# Reading a nanobody interface, mutant by mutant

The target is a universal stress protein from Methylocystis.

Target sequence: MLGKILLPVDLTQPEMTKLAIDQAKELASAFNCDFRLVNVQSLIPISFFDYVPQDFDSRIRQGLEEEIAAIAQEIGCGPDRISTKVLFGPVYHKLLEEAETWGADLILLCSHKPGMDRFLIGSTADAIVQHAKCSVWVVRAAR

Starting nanobody, numbered sequentially like the target: DVQLVESGGGLVQPGGSLRLSCAASESISSFKFMAWYRQGPGEQRELVAVIFDDGDAYYADSVKGRFTISRDNAKNMVYLLMSNLRPEDTAVYYCNRYNRGPWGQGTQVTVSS

Backbone model:
Amino acid sequence: MLGKILLPVDLTQPEMTKLAIDQAKELASAFNCDFRLVNVQSLIPISFFDYVPQDFDSRIRQGLEEEIAAIAQEIGCGPDRISTKVLFGPVYHKLLEEAETWGADLILLCSHKPGMDRFLIGSTADAIVQHAKCSVWVVRAAR
Amino acid sequence: DVQLVESGGGLVQPGGSLRLSCAASESISSFKFMAWYRQGPGEQRELVAVIFDDGDAYYADSVKGRFTISRDNAKNMVYLLMSNLRPEDTAVYYCNRYNRGPWGQGTQVTVSS
């Protein structure tokens, strides 16, 4: 542990986001590490637009980047230790690609509460653990 | 987290109109965008409309020209005015920040003759 920690953030899961931020706070206070918060969005459904206006994509990306940046501030370490990125595409593929491109030493994944862990995050976490070229830490919610 | 409560749904005939409301538990003035989604029977939830903090709005092609999204930051409200309703608009409608949780109960809109 660890120069570079990739921190996936799922905006649809606020409890998971809080767990991830709390864990990142502890790591930031204990270690000299850098974080990259990554949110992966599904491609805009074809049922919404037959042809996506160019400014719609950029405005959505910019707005999401601002929201992720606000979440990143909650970690409370210096701005030179945190970066953020919004990606569009298949979740585990984009996370693995970003981990390699950025040179992550660790991917920090958070698991759902025990009653739901095996259904909502499990398939993505399984794919990350199986295919990551760096260490993966799965953090579970306290009972 | 912001709680969002949808209301204003109901049963309406084809060609009719409804106004959906979304009440937020805290200020929405800082939200970059708000959205309406819908989920028909056996369907996945789909995006219907997005409104940005400057008032610009974007719509799914299937509802463009018939639906109007708006926001009232002073009242912490987001609205969806639906006109010229069709049976295929039948769904549970949800309001949310774009791709955020948690989801509310939604409000049922049923368009039938």

All structures here are predictions, and every binding outcome is computed from them rather than measured.

## 1. Positions 52, 59 and 97

What happens if the nanobody changes F to E at position 52, Y to P at 59 and R to M at 97? Predicted binding drops sharply, and no reliable pose emerges. In the parent sequence, F52 rests against target F56, R59 and I60, while R97 forms a salt bridge with target E67. Putting charge on a largely hydrophobic patch and removing that bridge are plausible costs.

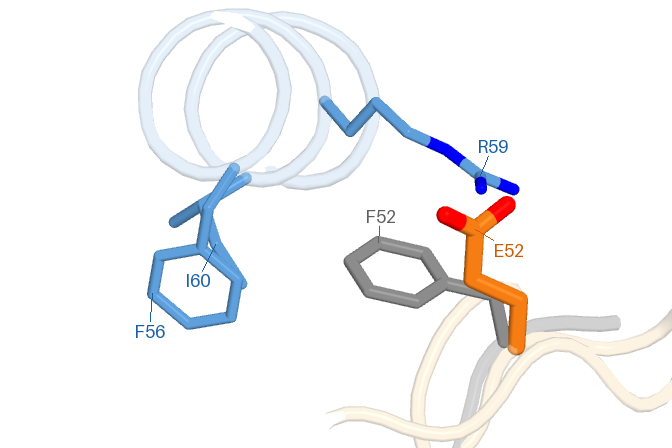
F to E at position 52, overlaid on the parent pose near target F56, R59 and I60, with the old side chain gray, the new orange and the target blue. Dashes in these pictures mark polar contacts in a single prediction; some don't hold up in repeat predictions, and the text doesn't count them.

## 2. Positions 33 and 52

How does F to M at position 33 fare alongside F to L at 52? The pair is expected to hurt badly, leaving the pose uncertain. The original rings cover a target helix, with F33 against its I60, G63 and L64. Both replacements remain hydrophobic, so shape may matter.

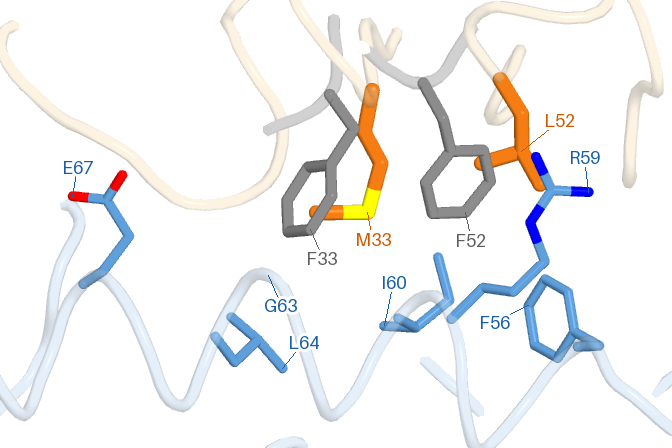
F to M at position 33 and F to L at 52, near target F56, I60 and L64.

## 3. Positions 33 and 99

What about F to L at position 33 with N to H at 99? Computed binding goes far down, with no dependable placement. Leucine may cover the helix less fully, and histidine may not reproduce the hydrogen bond from N99 to target Q41.

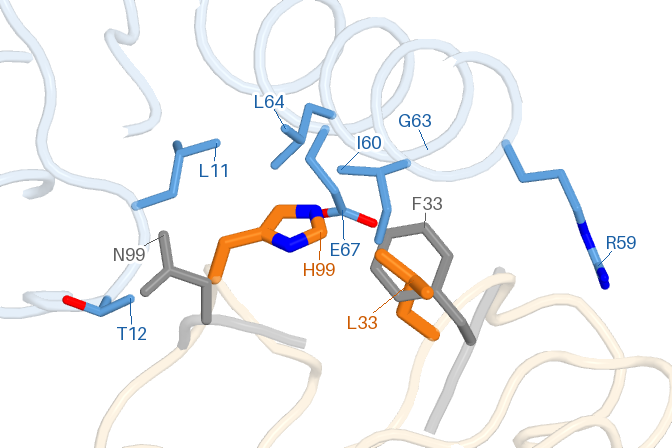
F to L at position 33 and N to H at 99, near target T12, I60 and L64.

## 4. Positions 98 and 100

What follows from Y to F at position 98 and R to L at 100, both in CDR3? This mutant is predicted to boost binding and becomes the parent sequence. F98 keeps target I60, loses L64 and gains a backbone hydrogen bond to Q41. Position 100 trades its contact with target L11 and its E67 salt bridge for packing against L64 and E67. Nearby, binder N99 and W103 reach target T12, and P102 reaches target P14. A less polar loop seems to nestle better here.

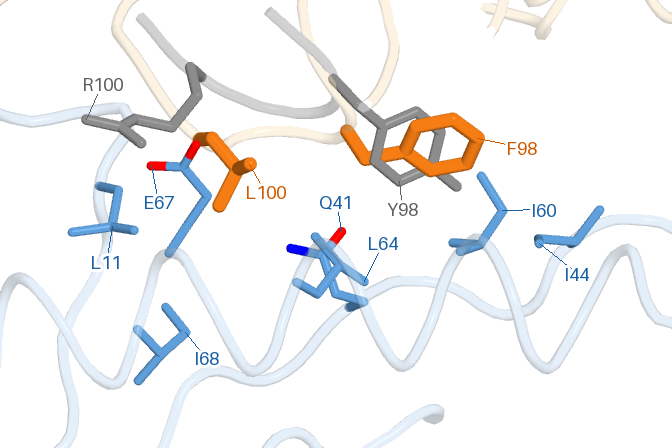
Y to F at position 98 and R to L at 100, near target Q41, I60, L64 and E67.

## 5. Positions 32, 99 and 100

Where do K to Y at position 32, N to L at 99 and L to R at 100 lead? They are predicted to diminish binding greatly, and the complex cannot be placed reliably. The replaced residues touch target G63, T12, and L64 and E67, respectively. Arginine at 100 docked in the starting design, so it is unlikely to be the whole explanation.

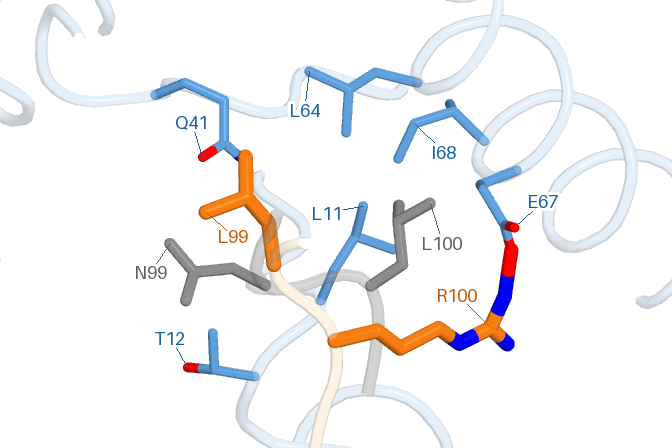
L to R at position 100 and N to L at 99, near target T12, L64 and E67.

## 6. Positions 33 and 58

How does the binder take F to D at position 33 and Y to K at 58? Computed binding falls steeply, without a trustworthy pose. Aspartate probably pays to bury its charge against target I60 and L64. Lysine also replaces a ring that lies against target F49, P53 and F56.

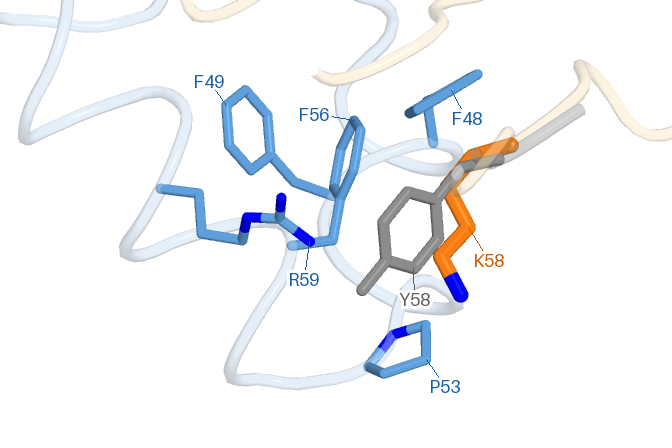
Y to K at position 58, near target F49, P53 and F56.

## 7. Positions 100 and 102

What comes of L to V at position 100 and P to I at 102? These changes are expected to hurt. The pose shifts: V100 meets target T12 instead of L64 and E67, and I102 makes no lasting contact where proline touched target P14. Binder F52 also leaves target F56. Valine may be too short to hold the loop against the helix.

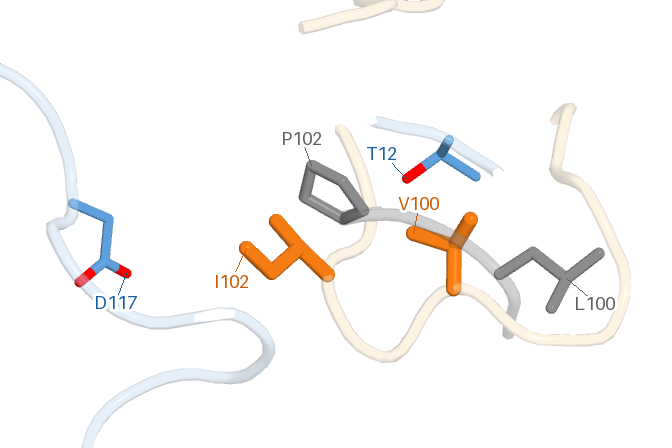
L to V at position 100 and P to I at 102, near target T12 and D117, with the old binder overlaid on the new pose.

## 8. Positions 98 and 101

And F to L at position 98 with G to L at 101? Predicted binding goes down substantially. L98 retains target I60 but loses the hydrogen bond to Q41, while L101 presses on target T12, which glycine only grazed. The binder shifts, losing packing on target F48, F49 and G63, perhaps because the loop cannot accommodate the added bulk.

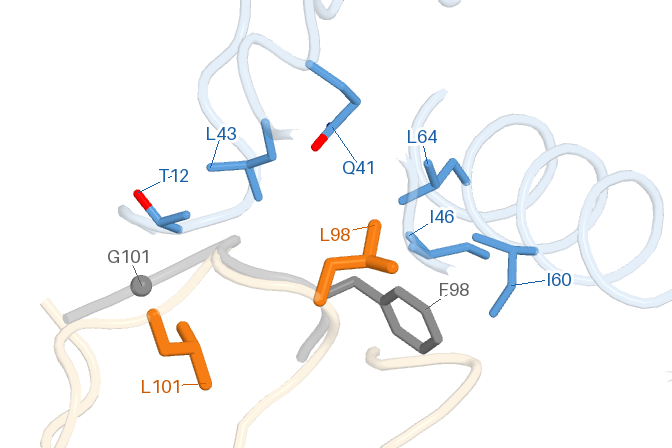
F to L at position 98 and G to L at 101, near target T12, Q41 and I60, with the old binder overlaid on the new pose.

## 9. Positions 33 and 58

What do F to M at position 33 and Y to E at 58 do together? Computed binding goes up, and this mutant is the new parent sequence. M33 preserves the packing on target I60, G63 and L64, so methionine alone probably does not explain mutant 2. E58 lies against target V52, P53 and F56, presumably using its carbon stem.

The framework contacts also rearrange. Binder D61 releases target F48, F49 and D50, while Y37 and R45 pack against target L43, and binder L47 pairs backbones with it. That grip may account for the gain.

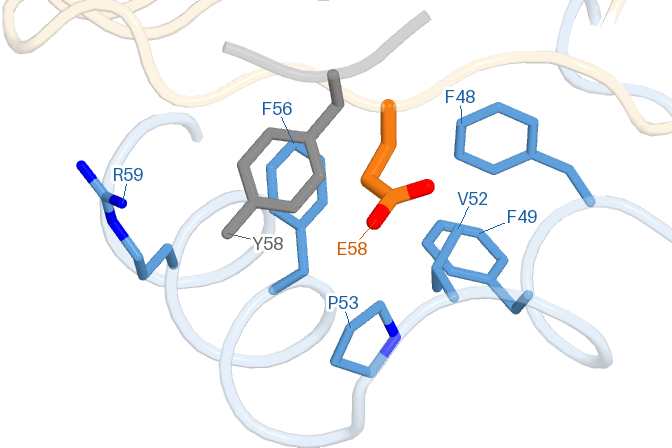
Y to E at position 58, near target V52, P53 and F56.

## 10. Positions 33, 52 and 100

How do M to I at position 33, F to Y at 52 and L to W at 100 combine? They are expected to hurt severely, and no convincing pose appears. Branching, a hydroxyl and a large ring all arrive at sites that pack against the target helix. Crowding is possible, though the culprit is unclear.

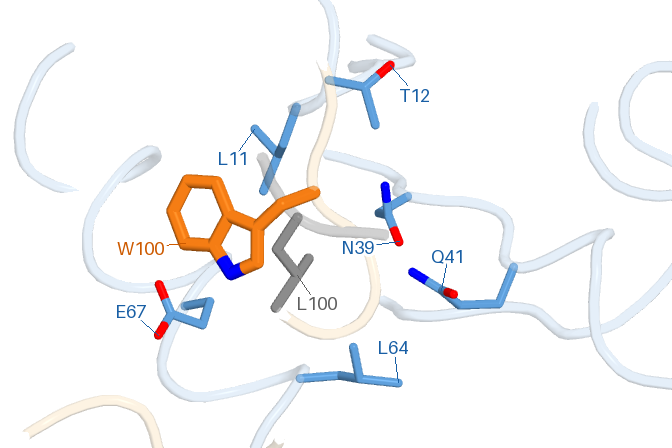
L to W at position 100, overlaid on the parent pose near target L11, L64 and E67.

## 11. Positions 52, 53 and 54

What if CDR2 takes F to M at position 52, D to H at 53 and D to E at 54? The trio is predicted to boost binding and is carried forward. M52 keeps target F56, R59 and I60, E54 keeps the salt bridge with R59, and H53 has no persistent contact. Binder K32 loses a salt bridge to target E66. Flexible side chains may fit more comfortably, but the contacts alone do not explain the improvement.

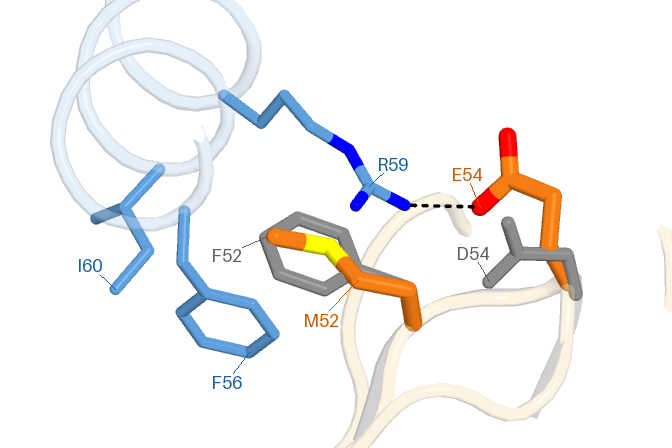
F to M at position 52 and D to E at 54, near target F56, R59 and I60.

## 12. Positions 97, 100 and 101

What results from R to A at position 97, L to Y at 100 and G to S at 101? Computed binding goes down heavily. Alanine cannot bridge to target E67, Y100 abandons target L11 and L64, and S101 only skims the surface. Binder F98 also loses target I60, suggesting that CDR3 has loosened.

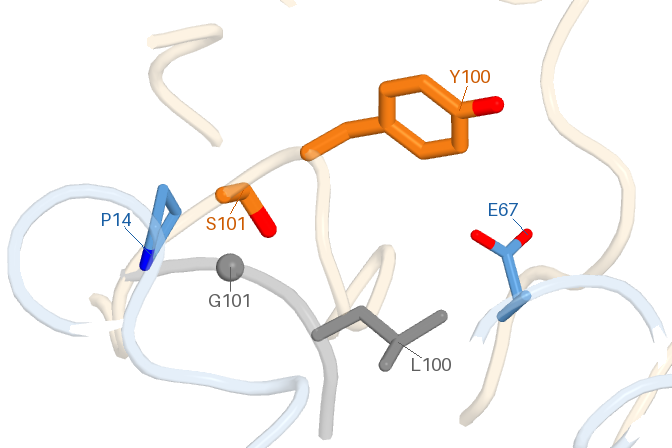
L to Y at position 100 and G to S at 101, near target P14 and E67, with the old binder overlaid on the new pose.

## 13. Positions 32 and 59

How about K to L at position 32 and Y to I at 59? This pair is predicted to diminish binding markedly. L32 merely brushes target G63, where lysine packed, and position 59 stays marginal beside target F48. Binder Q44 loses target L43. Such modest differences leave the size of the drop unexplained.

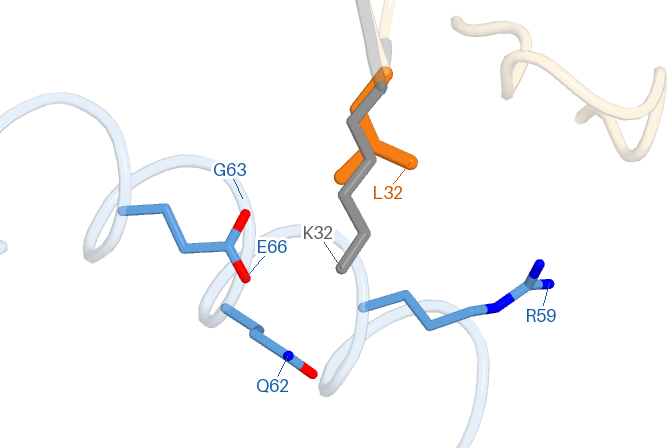
K to L at position 32, near target R59, G63 and E66.

## 14. Positions 33, 58 and 99

What is the effect of M to F at position 33, E to R at 58 and N to F at 99? Modelled binding goes far down. F99 spreads over target T12, Q41, L43 and I44, but F33 keeps only I60, and R58 trades target V52 and P53 for F48. Binder M52 loses target I60, and R97 loses its E67 bridge. The new packing seems to come at the helix's expense.

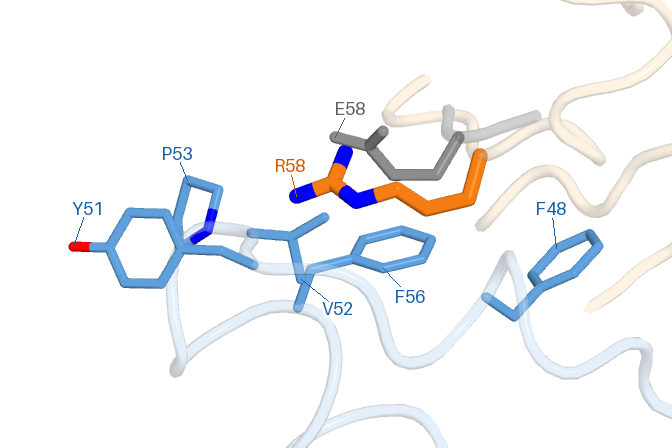
E to R at position 58, near target F48, V52, P53 and F56.

## 15. Positions 98 and 102

How do F to L at position 98 and P to G at 102 play out? They are expected to hurt considerably. L98 holds target I44 and I60 but misses L64, G102 loses target P14, and binder M52 slips off target I60. A smaller anchor and a floppier backbone could both contribute.

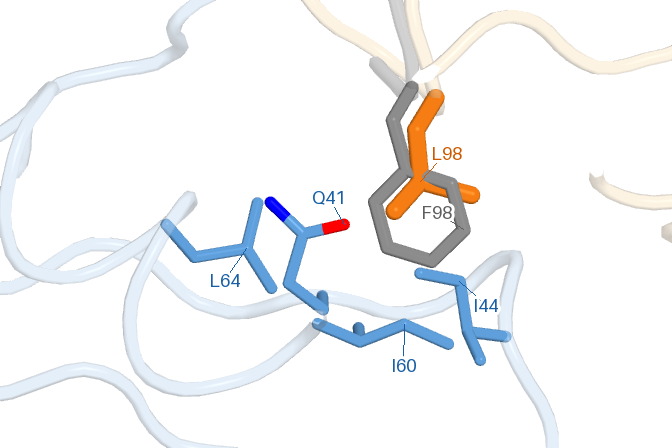
F to L at position 98, near target I44, I60 and L64.

## 16. Positions 56, 98 and 101

What happens with D to N at position 56, F to I at 98 and G to L at 101? Computed binding plunges, and the pose is unresolved. Neutral asparagine cannot keep the salt bridge with target R59. Isoleucine may underfill the space among target I44, I60 and L64, while leucine may crowd target T12.

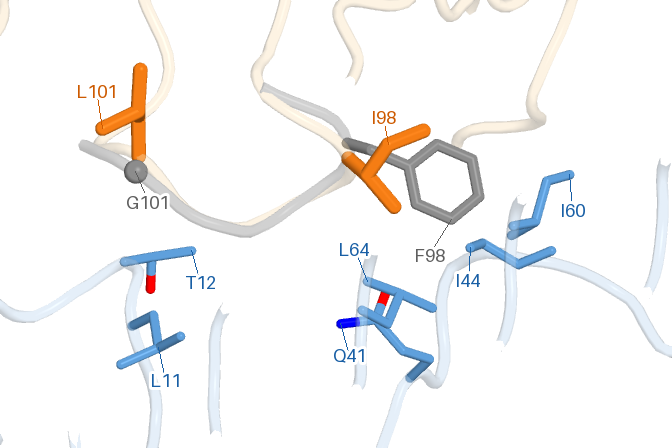
F to I at position 98 and G to L at 101, near target T12, I44, I60 and L64.

## What the predictions favor

The best design is mutant 11, which also carries the changes from mutants 4 and 9. Its predicted binding is far better than the starting nanobody's, and its interface is modelled with confidence.

Final sequence: DVQLVESGGGLVQPGGSLRLSCAASESISSFKMMAWYRQGPGEQRELVAVIMHEGDAEYADSVKGRFTISRDNAKNMVYLLMSNLRPEDTAVYYCNRFNLGPWGQGTQVTVSS

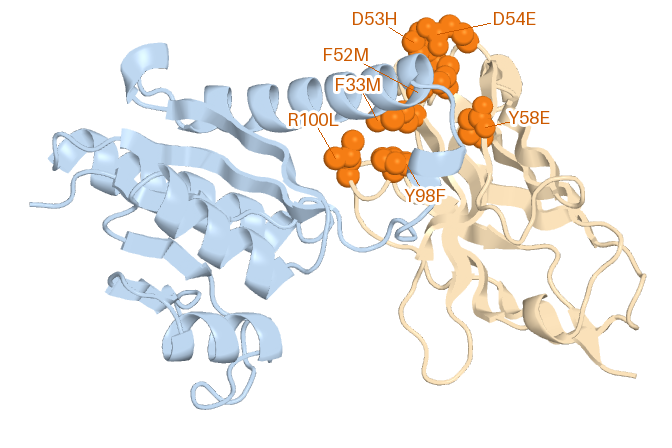
The final complex, with the target pale blue, the binder pale orange and the changed side chains as orange spheres.

The predictions favor hydrophobic cover for target F56, I60 and L64: flexible methionines at binder positions 33 and 52, an aromatic ring at 98 and leucine at 100. Around that core, they favor acidic residues at 54 and 56 facing target R59, arginine at 97 facing E67, and asparagine at 99 for Q41. Binder E58 lies along target V52, P53 and F56, while the framework grips target L43.

They argue against charge at binder positions 33 and 52, positive charge at 58, aliphatic replacements for F98, shorter or aromatic residues at 100, and replacing K32, G101 or P102. Every mutant combines changes, so each individual preference remains an inference.